Side-chain choices in a minibinder against a Bacteroidales superoxide dismutase

Target, a superoxide dismutase sequence from Bacteroidales: MVPGTEFEGKSVEEIVKTAPDGGIFNNAGQVLNHTLYFLQFAPQPKQAEPTGRLAEAIQRDFGSFENFKKEFNKAATTLFGSGWAWLSADAEGKLHITQEPNASNPLRRGLKPLLCFDVWEHAYYIDYQNRRADHLNQLWNLIDWNVVAQRM

Starting minibinder, 87 residues: ERFKKIDFKEAFENPEDAKEFFEEFFDKMEEKNPGNPDFRLLLKHPFDRFFDDDGFDSFDDFIHLPSKDGTNEIFNIFEQLIDRFLD

The two are predicted to dock like this:
């Protein structure tokens, strides 16, 4: 349990960065990943595409927003088992797409997480009868690009 | 309206109460946001992991995970979701 451990009083982010693999890390990682996941969505996003610095970075590092989505969807649909696809920024501001298994998070690699899709196999199996692509397309329509940009 | 005054300690007293809270929350999200993508399909299933043993080692560990400012991270998530989707 977290109370009474060396992690008492530490933030979820600090736990994710520093805790050894195990139950404390897994619980903190799941909380952080789900926080980032749910709070990047809005019921009626004001923008269909990124703007400002985020859009410039996507153009710079992926060539276009459409190519970025294509590469991100590929990462999300080629992940075996349970996990997350992530857009993250490194210390120099370069954008990266990574796959993280289970409760892992880009913070453990020194990256700043910006956007994630939950590709947990159980969720896809129940609702889409193994149609990951349809699920991902609907997620894109809910993204609040202002939230993603603020994470930079 | 009803979600603005939720006592989160009571709502998350045990897994069954927490599941009931989530079902009401997603029912209300769909009611307030008709014509949008199926929020239950897109958002509820990741929430189901909070109550499946597959995603967490214990419910107590989940609800007592600390935050930097001493608040409960799960309660903070739901306060923000309520603000974004129900207000």

The site centres on the target helix running through Asn27, Val31, His34, Thr35, Phe38 and Leu39, and continues into the loop from Phe41 to Pro43. The target's N-terminal residues border one end, while Asp118, Trp120 and the helix bearing His135 to Leu142 form another edge. The binder meets this surface mainly with its third, fourth and fifth helices.

All structures and binding effects here are computed predictions, with no experimental measurement behind them. Each design is made from the working design, meaning the best so far, and compared with it.

1. The variant with D54L and I77M shows improved predicted binding over the start. In the binder's third helix, Asp54 has no steady partner, whereas Leu54 rests against target Asn27. In the fifth, Ile77 meets only target Thr35, while the longer, flexible Met77 also reaches Phe38 and Leu39. Added nonpolar packing probably explains the gain, though neither substitution is tested alone. Both are carried forward in the new working design.

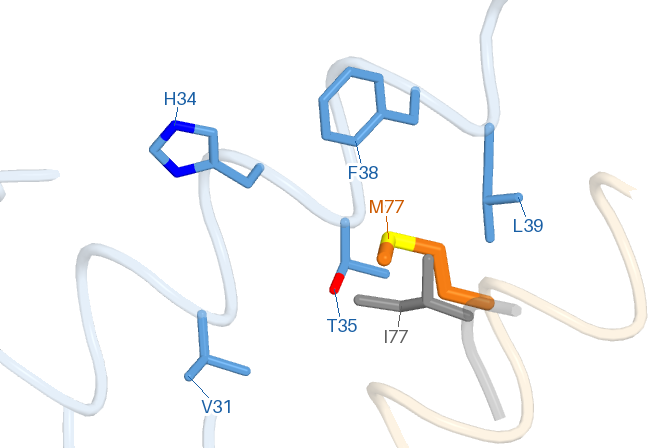
I77M beside target Thr35, Phe38 and Leu39, with the old side chain gray, the new one orange and target residues blue. Each close-up shows one of several predicted models, with close polar atoms joined by dashes; the discussion ignores those that don't recur across predictions.

2. With L41S, L65V and M77Y, affinity is expected to decrease. Tyr77 keeps target Thr35 but gives up Phe38 and Leu39, suggesting that a rigid ring follows this surface less well than methionine. The smaller Ser41 and Val65 lose the leucines' packing against target Tyr124 and Met1, respectively. The working design stands.

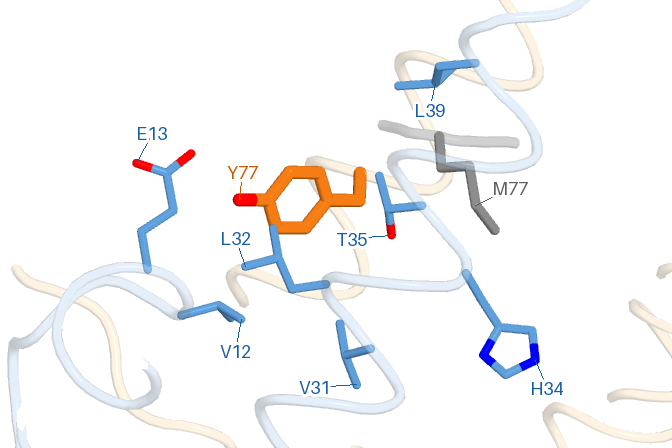
M77Y among target Val31, His34, Thr35 and Leu39.

3. Carrying L41D, H64W and L65N, the modelled complex appears about as stable as that of the working design. Asp41 leaves target Tyr124 and Asn65 leaves target Met1, while Trp64, in a binder loop, settles against target Val2. Either the new contact offsets the losses or these leucines contribute little. The substitutions are not kept.

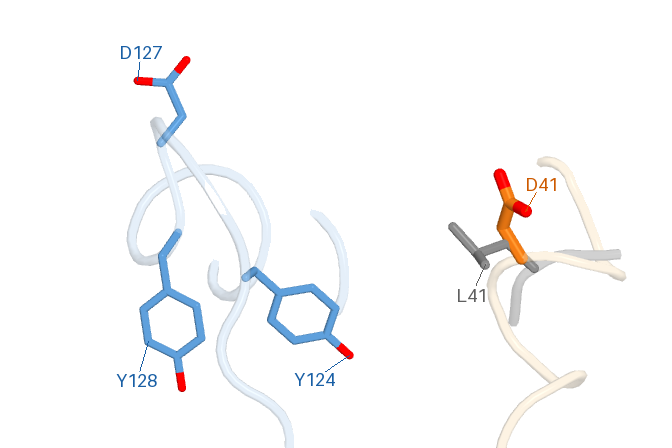
L41D near target Tyr124, Asp127 and Tyr128.

4. Set against the working design, the variant with D38I, F50L and Q80K is predicted to bind more weakly. Ile38 trades target Gln138 for Leu142, Leu50 keeps target His34 and adds Gln30, and Lys80 stays on target Leu39. The cost may lie nearby, where binder Phe39, Leu42 and Leu43 each lose some packing. This design is set aside.

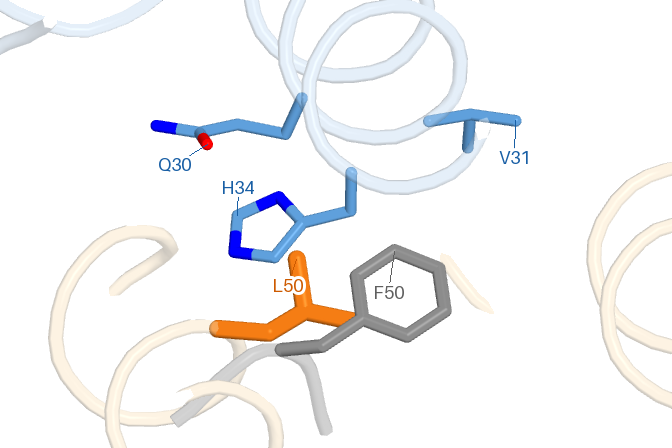
F50L beside target Gln30, Val31 and His34.

5. Following L65K and M77S, the complex is computed to be less stable. Lys65 lies against target Met1 as the leucine does. Ser77 still meets target Thr35 and Leu39 but no longer reaches Phe38, and a small polar side chain probably covers this hydrophobic patch poorly. Binder Phe78 picks up target Phe38, apparently without making up the difference. Neither substitution is kept.

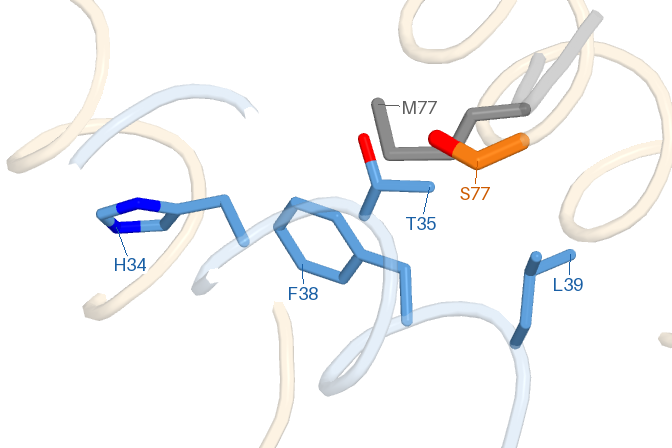
M77S facing target His34, Thr35, Phe38 and Leu39.

6. After P66E, G70F and F85S, the predicted interface is plausibly far less stable. In the working design, Pro66 touches target Met1, Gly70 only grazes the target, and Phe85 lies across target Phe41, Ala42 and Pro43. The variant cannot be placed reliably on the target, so there are no new contacts to explain the loss. It is dropped.

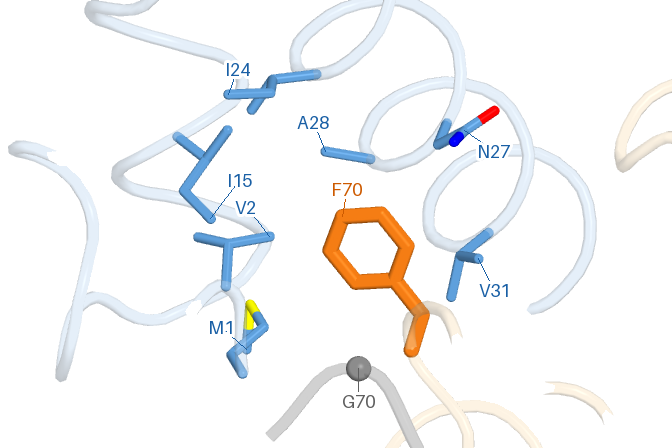
G70F with target Ile15, Ile24, Asn27, Ala28 and Val31.

7. The variant with F50L, D53S and E73M shows greatly improved predicted binding. Glu73 touches only target Val12, but Met73 spreads over Val12, Val31, Leu32 and Thr35, a largely nonpolar patch that should suit it better than a carboxylate. Leu50 adds target Gln30 and Val31 to the His34 contact of Phe50, and Ser53 reaches target Gln30 where Asp53 has no steady partner. The credit belongs to the set; note that F50L also occurs in design 4, with the opposite outcome. This becomes the working design.

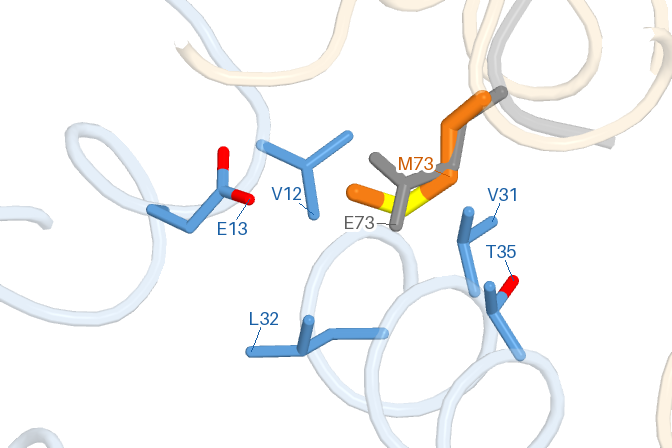
E73M among target Val12, Val31, Leu32 and Thr35.

8. With F47L, R84K and F85Y, affinity is expected to fall sharply. Leu47 retains target Phe38. Arg84 hydrogen-bonds to the target backbone at Leu39 and Phe41; Lys84 keeps only the latter bond and forms a salt bridge with target Asp144. Tyr85 bonds to the target backbone at Phe38 and Phe41 but stops packing against Phe41 and Ala42. The binder shifts on the target, and the design is discarded.

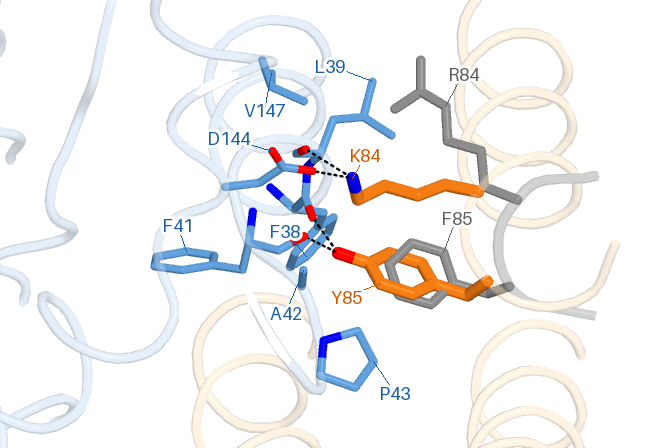
R84K and F85Y near target Leu39, Phe41, Pro43 and Asp144, with the old binder laid onto the new pose.

9. Against the working design, the variant with just R84K and F85Y is predicted to bind far more weakly. Lys84 and Tyr85 make the same exchanges as in design 8, so F47L is not needed for a large loss. New polar bonds carry a cost in shedding water, and here they apparently fail to repay the lost contacts. The pair is not kept.

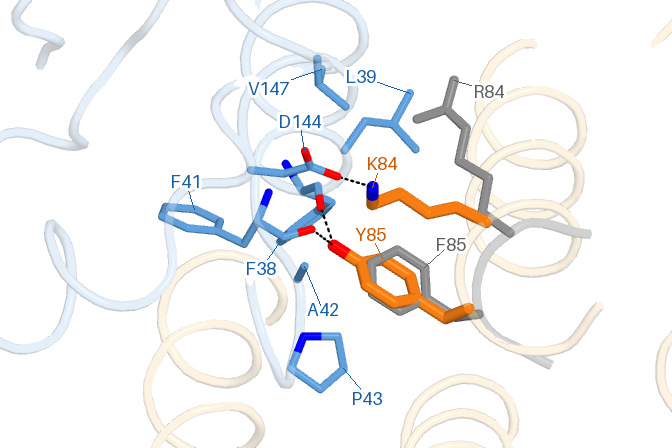
R84K and F85Y beside target Phe38, Phe41, Ala42 and Asp144, with the old binder superimposed on the new pose.

10. Following G70L and L81I, the modelled complex is much less stable. Leu70 gains target Asn27 where glycine has no steady contact, and Ile81 meets target Phe38 as leucine does. However, the binder moves, and its Leu42 loses a backbone hydrogen bond to target Tyr37. The loop may need glycine's flexibility, or the helix may tolerate a beta-branched residue poorly; the contacts cannot decide. The working design is unchanged.

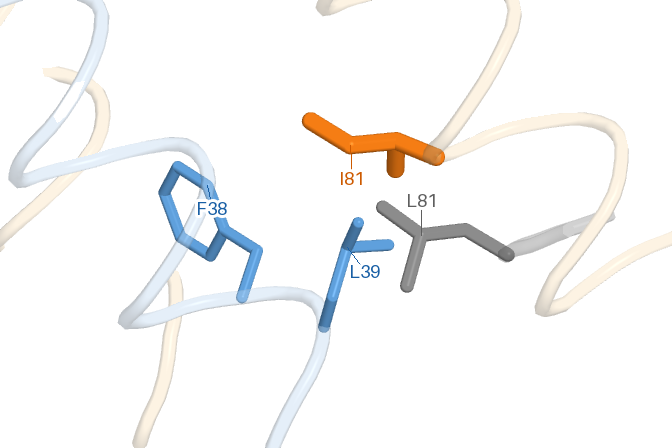
L81I next to target Phe38 and Leu39.

11. After D38A, D69E and F85Y, the interface is predicted to be far less stable. Ala38 sits more closely on target Gln138, and Glu69 newly reaches target Lys10 and Ser11. Tyr85 keeps target Ala42 and Pro43 but again loses the packing against Phe41, hinting that the added hydroxyl hinders the seating of the ring. None of these is carried forward.

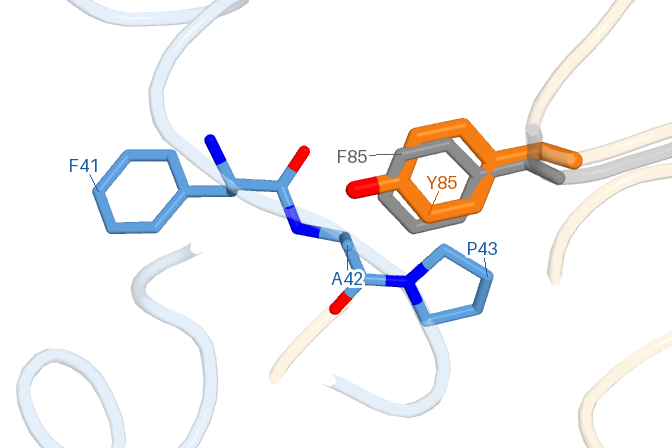
F85Y at target Phe41, Ala42 and Pro43.

12. The variant with P46G, L81I and F85Y shows greatly reduced predicted binding. Pro46 nestles against target Tyr37 and Phe38, its backbone hydrogen-bonded to target His34, whereas Gly46 hardly makes contact. Ile81 stays on target Phe38, Tyr85 again trades packing for bonds to the target backbone, and the binder changes position. Losing the proline ring plausibly hurts, but its companions also appear in other large losses. The design is dropped.

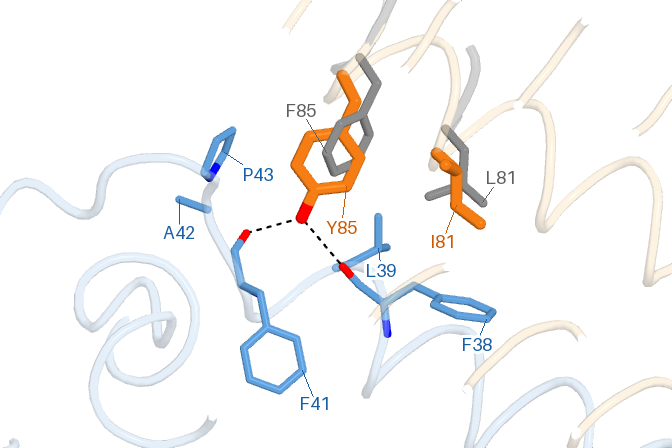
F85Y and L81I with target Phe38, Leu39, Phe41 and Pro43, the old binder overlaid on the new pose.

13. With F47Y, R49Q and K68S, affinity is expected to decrease steeply. Arg49 forms a salt bridge with target Asp118 and leans on Trp120; neutral Gln49 meets target His34 instead. Tyr47 only brushes target Phe38, which Phe47 packs against, and Ser68 loses the lysine's packing and backbone hydrogen bond with target Glu13. Any of these losses could contribute, and the working design stays.

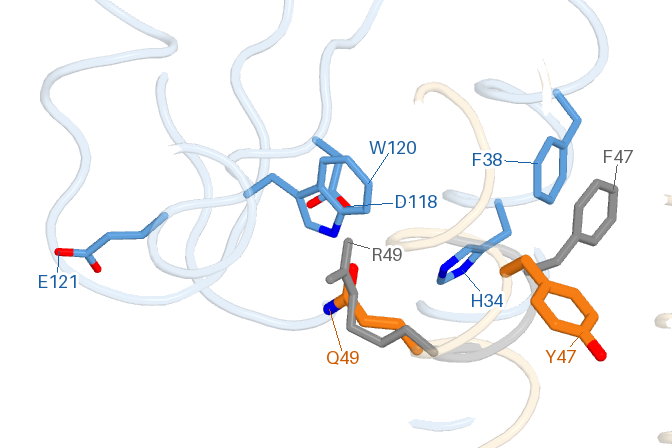
R49Q and F47Y near target His34, Phe38, Asp118 and Trp120.

14. Carrying L42Y, M73Y and F85T, the modelled complex appears far less stable than that of the working design. Tyr42 gains hydrogen bonds to target Tyr125 and the His135 backbone but lacks the leucine's backbone bond to target Tyr37. Tyr73 misses target Leu32, which methionine reaches, and Thr85 holds only Pro43 of the target loop. Thinner hydrophobic packing seems to outweigh the new bonds. The design is not kept.

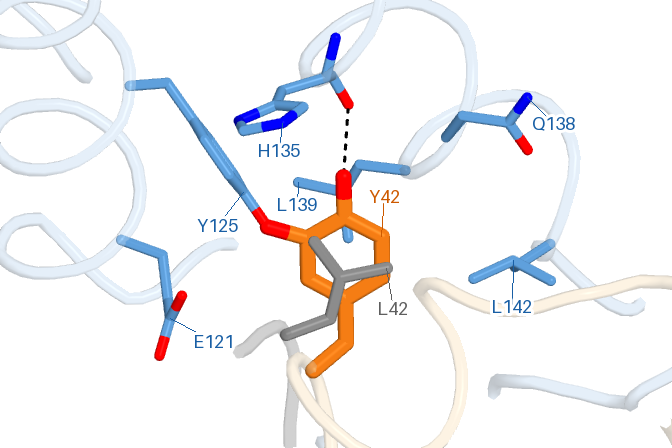
L42Y among target Tyr125, His135, Gln138, Leu139 and Leu142.

15. Compared with the working design, the variant with L42D and L50V is predicted to bind much more weakly. Asp42 hydrogen-bonds to target Tyr37 and His135, but gives up the leucine's packing on His135, Gln138 and Leu139 and brings a negative charge close to target Asp118. The shorter Val50 loses steady contact altogether, and the binder shifts. Repulsion and lost packing are both likely causes, and neither substitution is retained.

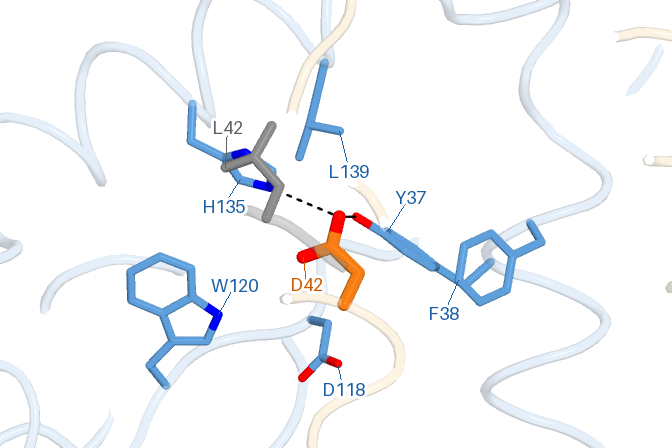
L42D near target Tyr37, Asp118, His135 and Leu139, with the old binder laid onto the new pose.

16. Following N33Y, P46V and L54P, the complex is computed to be far less stable. Tyr33 packs against target Pro43, which Asn33 only skims. Val46 loses the proline's hydrogen bond to target His34 and its contact with Tyr37, while Pro54 loses the leucine's hold on target Asn27 and Val31. Proline lacks a backbone NH and may distort this part of the third helix, consistent with the binder's altered placement. The design is set aside.

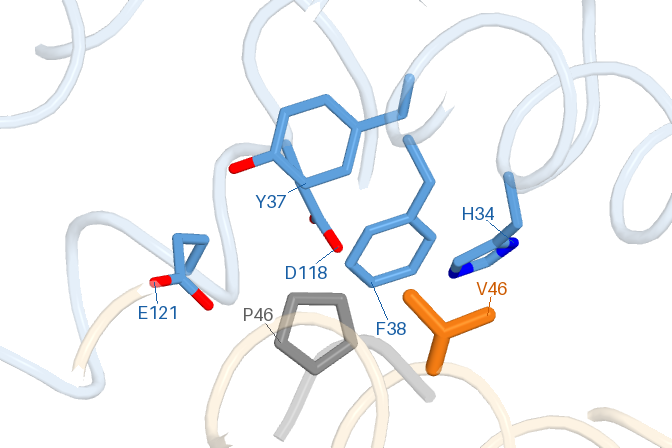
P46V beside target His34, Tyr37 and Phe38.

17. After N36S and F59A, the predicted interface is plausibly less stable. Binder residue 36 makes only glancing contact in either form, and neither Phe59 nor Ala59 has a steady target partner, so their contacts do not explain the result. Removing a large ring may disturb the binder's own packing. The working design is retained.

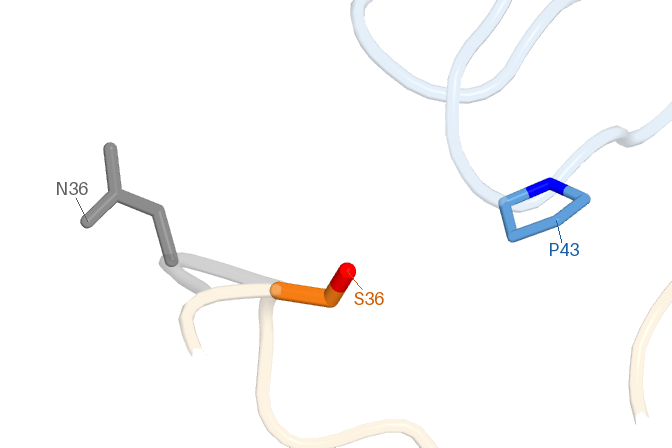
N36S near target Pro43, with the old binder superimposed on the new pose.

18. The variant with N33Y and L41K shows reduced predicted binding. Tyr33 again settles on target Pro43, and Lys41 grazes target His135 where Leu41 now has no steady contact. These small gains do not account for the decline, although elsewhere binder Leu42, Leu43 and Leu50 lose contacts with target Tyr37, Phe38 and Val31, respectively. The substitutions are not kept.

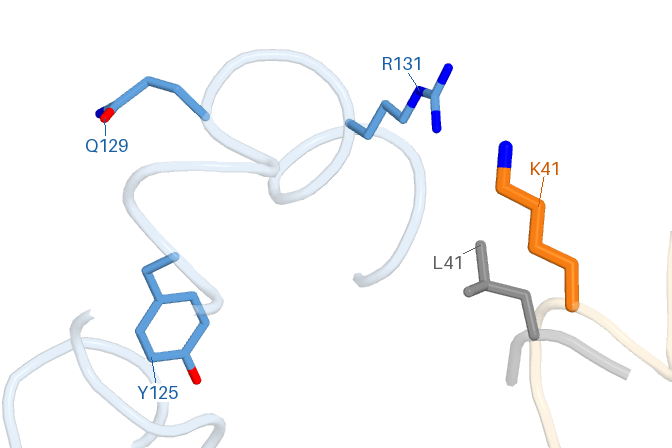
L41K near target Tyr125, Gln129 and Arg131.

The best overall is design 7, which carries F50L, D53S, D54L, E73M and I77M and is predicted to bind far better than the start.

Final sequence: ERFKKIDFKEAFENPEDAKEFFEEFFDKMEEKNPGNPDFRLLLKHPFDRLFDSLGFDSFDDFIHLPSKDGTNMIFNMFEQLIDRFLD

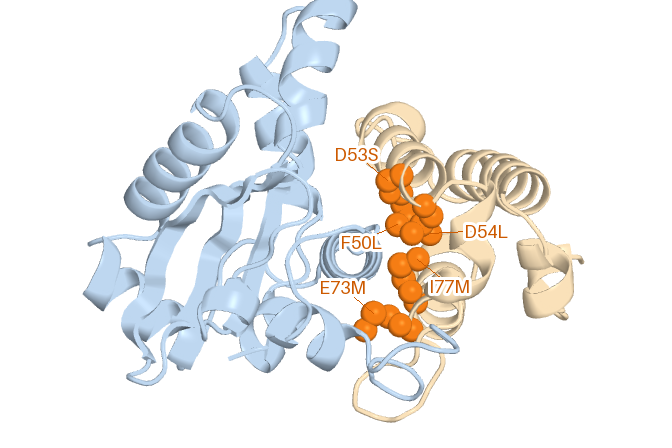
The whole final complex, with the target pale blue, the binder pale orange and side chains that differ from the start as orange spheres.

The predictions favor a binder that covers the target helix from Asn27 to Leu39 with adaptable nonpolar side chains. Methionine at binder position 73 spans target Val12, Val31, Leu32 and Thr35, and methionine at 77 continues across Phe38 and Leu39. Binder Leu50, Ser53 and Leu54 together cover the stretch from target Asn27 to His34. Because the substitutions come in groups, each single-position preference remains an inference.

The favored design also keeps several original binder residues: Leu42 against target His135 and Leu139, Pro46 and Phe47 against target Phe38, Arg49 paired with target Asp118, Arg84 bonded to the target backbone, and Phe85 on the target loop from Phe41 to Pro43. Binder positions 41, 64 and 65 look more forgiving.

The predictions disfavor designs with tyrosine at binder position 73, 77 or 85, small polar residues at 77 or 85, a replacement for Pro46, or an acidic side chain near target Asp118. On this surface, they favor preserving well-fitted hydrophobic packing over exchanging it for extra hydrogen bonds.